The target was alpha-ribazole phosphatase from Phascolarctobacterium.

Target sequence: MGKIYLIRHGETEANKTFQFQGHIDNPLNSKGLCQAAALGQHYENIVLDEIYSSSMQRARQTAAPLAEAHGLTVQPLDELKEVCFGEWEGLSYDEIKAKWSDQLELFFKQPAQCRMPGGESFDDVALRVRSVCEDLFKNNSGKNVAIVSHGGVIRVQLCLLLGLDINKLWMFGVHNASTTCIGKWQDRFTIEYVNDTHYLNDNVNSDGIKYPK

Starting minibinder sequence: MTIEEIVKEVFKEFGITKESASWLFELAIEEFLELFDGELTEEEYEKELREMVKFYIKKNLLSF

In silico complex, binder last:
Amino acid sequence: MGKIYLIRHGETEANKTFQFQGHIDNPLNSKGLCQAAALGQHYENIVLDEIYSSSMQRARQTAAPLAEAHGLTVQPLDELKEVCFGEWEGLSYDEIKAKWSDQLELFFKQPAQCRMPGGESFDDVALRVRSVCEDLFKNNSGKNVAIVSHGGVIRVQLCLLLGLDINKLWMFGVHNASTTCIGKWQDRFTIEYVNDTHYLNDNVNSDGIKYPK
Amino acid sequence: MTIEEIVKEVFKEFGITKESASWLFELAIEEFLELFDGELTEEEYEKELREMVKFYIKKNLLSF
């Protein structure tokens, strides 16, 4: 029996300013680096056999302290990149709404079918995520594995695992530097927990999440 | 309008529903009640709730 830890990368400046990142390769900000360190410290004593990440630097940076604690090398995979937002990348919600209001509405109502201009839909993400995850799970049967990626990717992975319509993905909260744990044995899965952030204290986590007034 | 009705209205502006993101719906109400209990006029109360709900939608669903 093995465990799969799905980890969302730490905070970036784009997260803090509510800009769509997608395939823009932003690094972690100072809070994100502290979140990555807290995550690595919290999990330093678990049994961990392999660490994979999205090839984007924010995911690799989040994985690094955990990898160091376990003497492992992070194995980056392009298939774990966030959804490509295309022409929406670098823009705020208000900027997108001004030009693509109908498509932005579709993004929320039917994310599976909404292809961002020059980008992907969440059905496209599901296709690449399913393929790579099937390979990872087969190759790591009985192992404990960490997979560091993105909020969209993890939501899609949860939908795929549970046999849910991809359009249900907004039902899952997935915060920066959170962990979702899946227990696997033979052909069975258990969702052990979703969106665990208890190891992120108020100084590292709360100020970036709370409404400022 | 009630707190719940205001939150539903803001959700509708973003194209989401209580059912599609129920965890966020509950979070917004809980956080608002904790932060603003008894401090604002009714008009200020509604304005602040709408801004806080928009903030949590952006923070929790749009930070990719």

All structures and binding outcomes described here were computed, and none was measured.

Bearing the Ile16Glu replacement, the binder was predicted to bind far less strongly than the starting design. Its loop residue Ile16 had rested against target Phe108, and the mutant could not be placed reliably. A charge probably suited that aromatic surface poorly. The starting design remained the parent sequence, which changed only when a mutant improved on it.

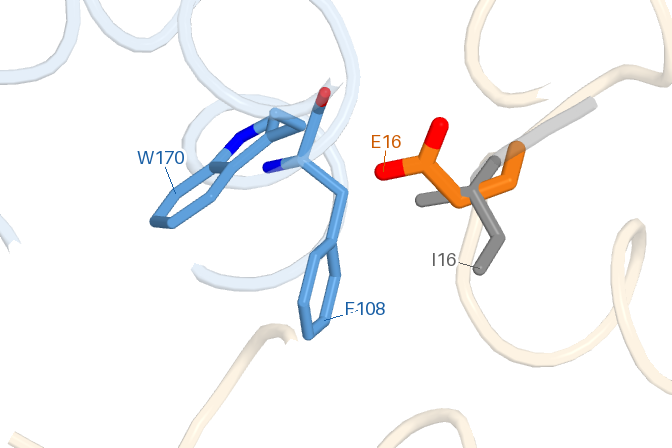
Ile16Glu near target Phe108 and Trp170, with the old side chain gray, the new one orange and target residues blue. These views use one predicted model apiece and draw its polar contacts as dashes; the discussion ignores those that don't recur across predictions.

Against the target, Trp23Gln made for a worse predicted binder. In helix 2, Trp23 had hydrogen-bonded to the backbone of target Trp170 and lain against Met171, Phe172 and Gly173. The mutant's pose was uncertain, but glutamine presumably could not stand in for the broad indole ring.

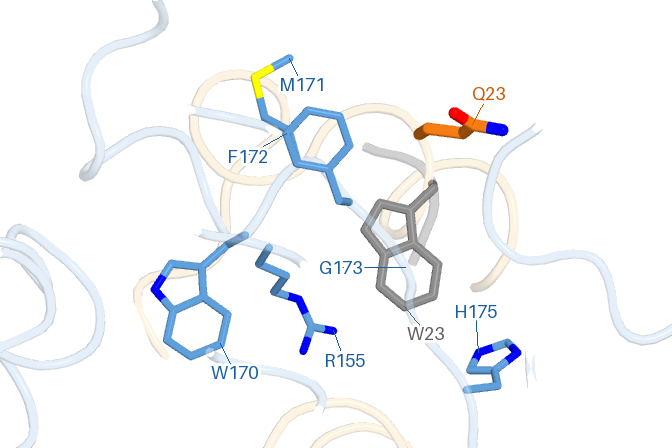
Trp23Gln, overlaid on the earlier design's pose, near target Trp170, Met171, Phe172 and Gly173.

The Tyr56Asn mutant was expected to bind on par with the parent sequence. Tyr56, in helix 3, had packed against target Tyr211 and hydrogen-bonded to its backbone. Asparagine made no lasting contact, so those interactions appeared dispensable.

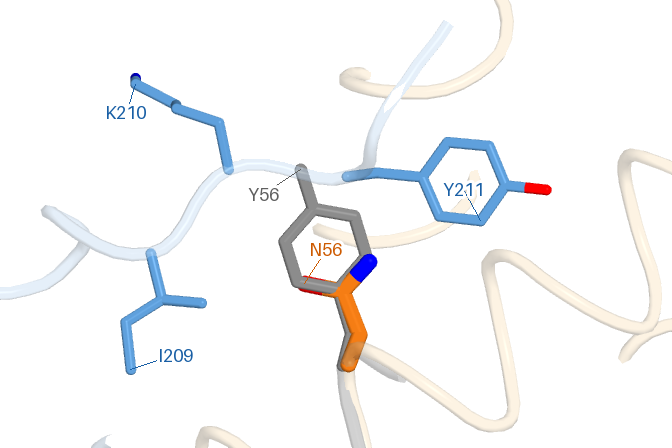
Tyr56Asn near target Ile209, Lys210 and Tyr211.

With Ser20Tyr in place, predicted binding fell. Loop residue Ser20 had shared a backbone-to-backbone hydrogen bond with target Met171, and no dependable pose emerged for the mutant. The bulky ring may have kept the backbones apart.

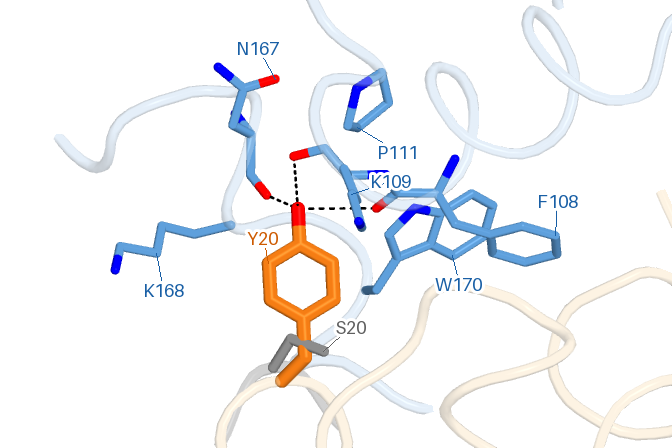
Ser20Tyr near target Phe108, Lys109 and Trp170.

Bearing Phe36Tyr, the binder had about the same predicted affinity. Loop residue Phe36 had leaned on target Tyr211 and Lys213. Tyrosine only grazed Tyr211, while binder Leu35 picked up Lys213, perhaps offsetting the loss.

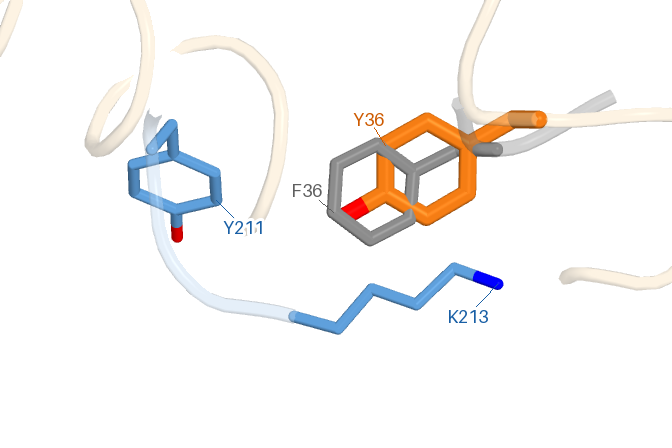
Phe36Tyr near target Tyr211 and Lys213.

Ile16Leu made for a better predicted binder and became the parent sequence. Leucine kept the loop's contact with target Phe108 and also reached Trp170. Binder Ala21 now met target Trp170 too, and binder Ile57 met Phe108. Moving the side-chain branch away from the backbone probably let this region settle more closely onto the aromatic patch.

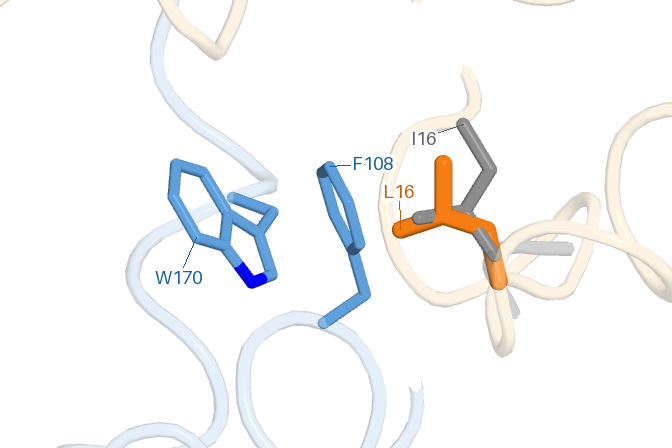
Ile16Leu near target Phe108 and Trp170.

The Phe64Ile mutant was expected to bind more strongly than the parent sequence, and was carried forward. At the binder's C-terminus, isoleucine retained packing with target Glu82, Phe85, Phe122 and Trp170 and added Gly151, but gave up Phe107, Gly152 and a backbone hydrogen bond to Gln21. Elsewhere, binder Glu31 gained packing against target Lys210, and binder Leu16 lost touch with Trp170. A smaller hydrophobic group may have fitted the pocket more easily, though the contacts alone did not explain the gain.

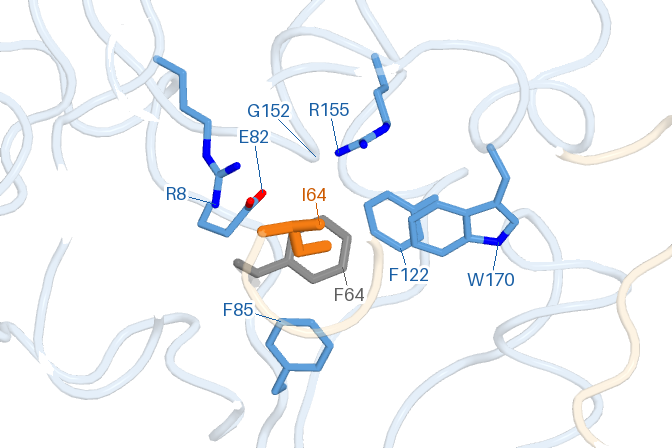
Phe64Ile near target Glu82, Phe85, Phe122 and Trp170.

With Ile64Leu in place, predicted binding stayed about level. Leucine touched the same target residues as isoleucine, suggesting that this pocket was indifferent to where the side chain branched. Ile64 was retained.

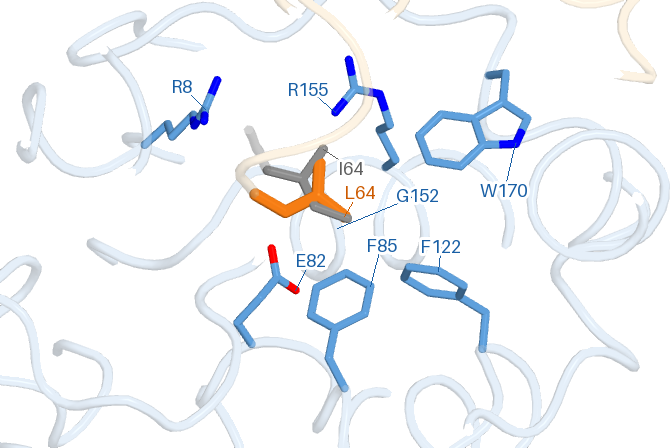
Ile64Leu near target Glu82, Phe85, Phe122 and Trp170.

Bearing Ser63Thr, the binder was modelled to bind with essentially unchanged strength. This residue of the terminal loop kept its backbone hydrogen bonds to target Arg8 and Asn15, along with its packing against Asn15. Threonine also reached target Phe18, to no evident benefit.

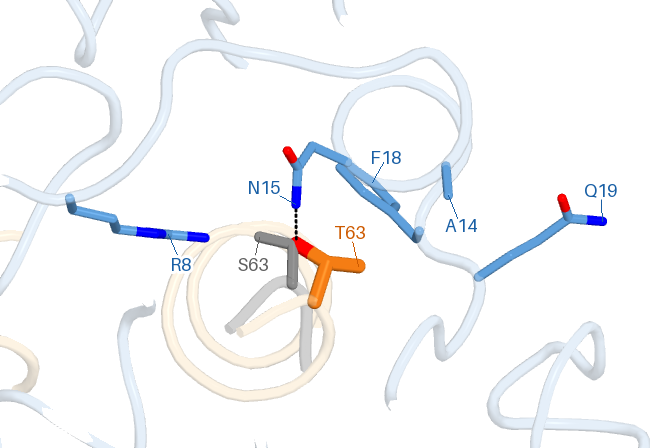
Ser63Thr near target Arg8, Asn15 and Phe18.

Against the target, Leu61Gln made for a far worse predicted binder. Leu61, at the end of helix 3, had nestled against target Phe108 and Trp170, and the mutant had no trustworthy placement. Burying a polar amide against those rings was probably costly.

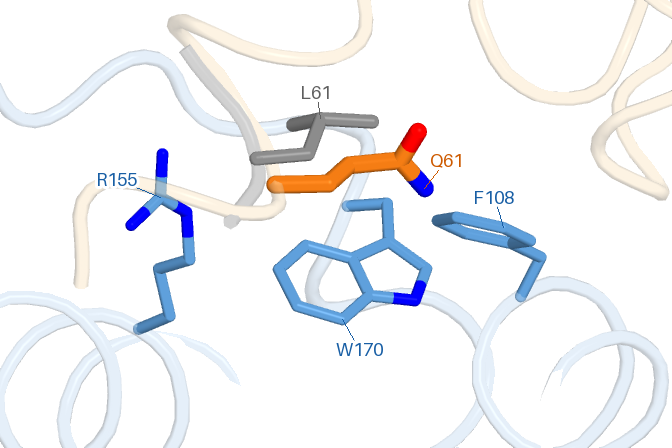
Leu61Gln near target Phe108, Arg155 and Trp170.

The Lys59Arg mutant was expected to bind about as well as the parent sequence. From helix 3, arginine preserved lysine's packing with target Phe18 and Ile209 and its hydrogen bond to the Ser206 backbone. It added a salt bridge to target Glu11, whose value may have been cancelled by the cost of stripping water from the charges.

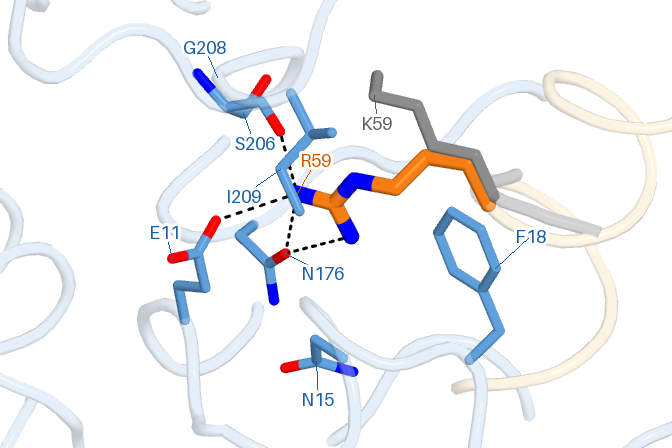
Lys59Arg near target Glu11, Phe18, Ser206 and Ile209.

With the reversion Leu16Ile in place, predicted binding fell sharply. Isoleucine still touched target Phe108, but binder Ala21, Glu31 and Ile57 lost their packing against target Trp170, Lys210 and Phe108, respectively. Leucine's advantage thus seemed to lie in how it seated the rest of the binder.

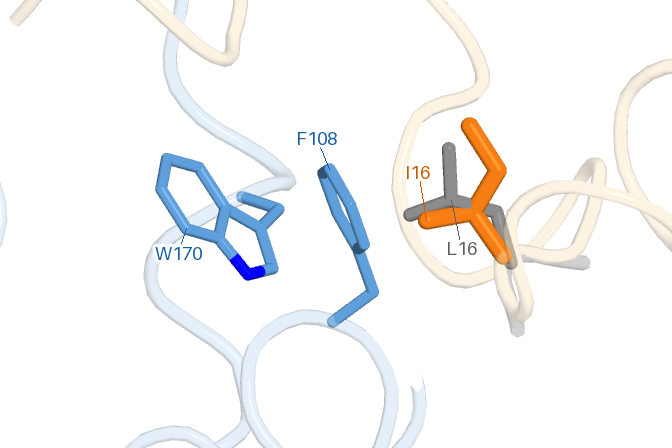
Leu16Ile near target Phe108 and Trp170.

Bearing Phe14His, the binder was predicted to bind far less strongly. In helix 1, Phe14 had contacted target Tyr93 and Phe108. Histidine stayed against Tyr93 and hydrogen-bonded to it, but lost Phe108. The new bond apparently could not repay the loss of hydrophobic packing.

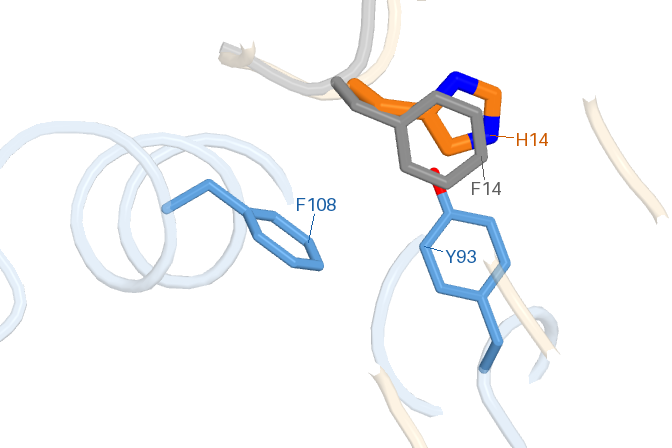
Phe14His near target Tyr93 and Phe108.

Lys59Phe made for a worse binder in the prediction. The ring still lay against target Phe18 and Ile209, and binder Leu62 gained contact with target Phe107, but the hydrogen bond to the target's Ser206 backbone disappeared. Since arginine had been tolerated, this position seemed to call for a long side chain ending in a hydrogen-bond donor.

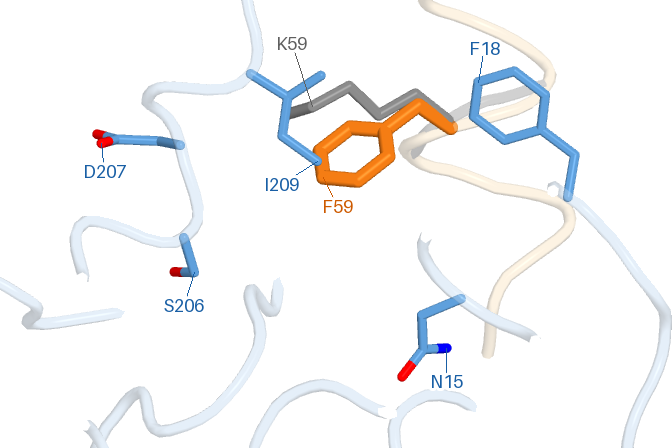
Lys59Phe near target Phe18, Ser206 and Ile209.

The Leu62Thr mutant was expected to bind more strongly than the parent sequence, and took its place. In the terminal loop, threonine kept contact with target Phe20 and Tyr93, let go of Phe108 and hydrogen-bonded to the Phe18 backbone. Binder Lys59 gained hydrogen bonds to the backbones of target Asp207 and Ile209, binder Leu35 reached target Lys213, and binder Lys58 left Phe18. The new polar pairings plausibly outweighed the lost packing.

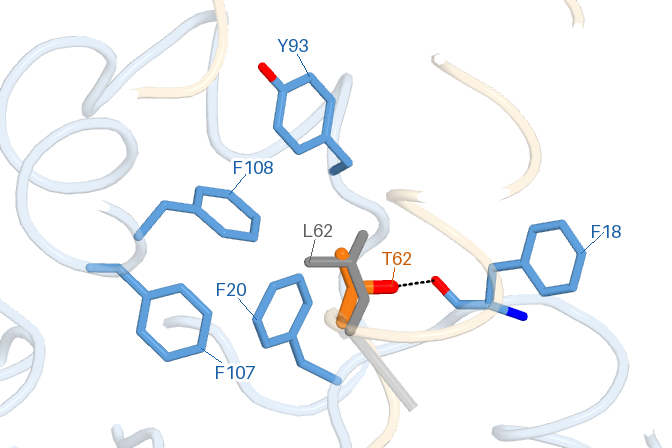
Leu62Thr near target Phe18, Phe20, Tyr93 and Phe108.

With Met52Lys in place, predicted binding fell. Met52, in helix 3, had lain against target Tyr211, whereas lysine found no stable partner on the target. The binder also lost Glu31's salt bridge to target Lys210, Leu35's contact with Lys213 and Glu48's hydrogen bond to Tyr211. Methionine probably helped hold the target's C-terminal tail in position.

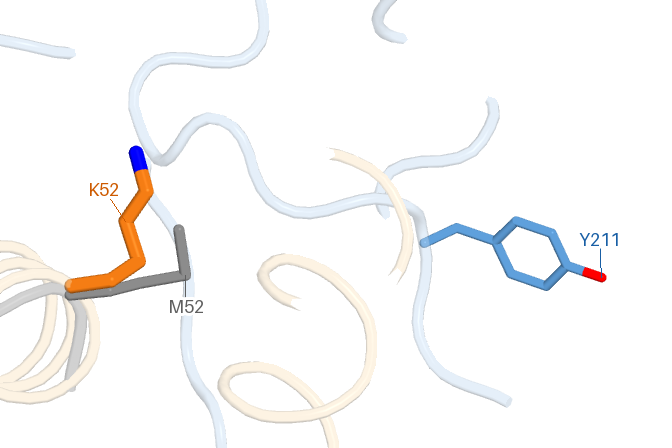
Met52Lys near target Tyr211.

The best design carried Ile16Leu, Leu62Thr and Phe64Ile, and was predicted to bind far better than the starting design, with a confidently modelled interface.

Final sequence: MTIEEIVKEVFKEFGLTKESASWLFELAIEEFLELFDGELTEEEYEKELREMVKFYIKKNLTSI

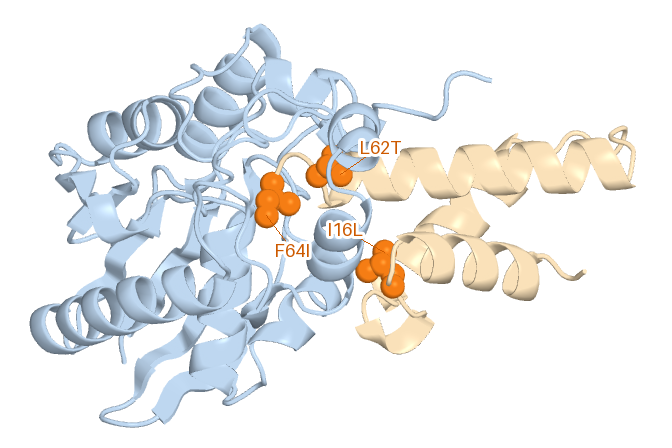
The final complex, with the target pale blue, the binder pale orange and side chains that differ from the start as orange spheres.

Above all, the predictions favored hydrophobic cover for target Phe108 and Trp170, supplied by binder Phe14, Leu16 and Leu61. The polar or charged replacements tried at these positions were heavily penalized, and at position 16 even isoleucine fell well short of leucine. Nearby, they favored a small serine at binder position 20 and a broad tryptophan at 23, both bonded to the target backbone. Toward the binder's C-terminus, they preferred a long donor such as lysine or arginine at 59, a hydrogen-bonding threonine at 62, and aliphatic isoleucine or leucine at 64. Against the target's tail, nonpolar Met52 was worth keeping, while binder positions 36 and 56 tolerated the replacements tried, as did 63 in the terminal loop. The predictions argued against bulk at 20, a smaller polar residue at 23, positive charge at 52, loss of the donor at 59, and trading Phe14's aromatic packing for a hydrogen bond.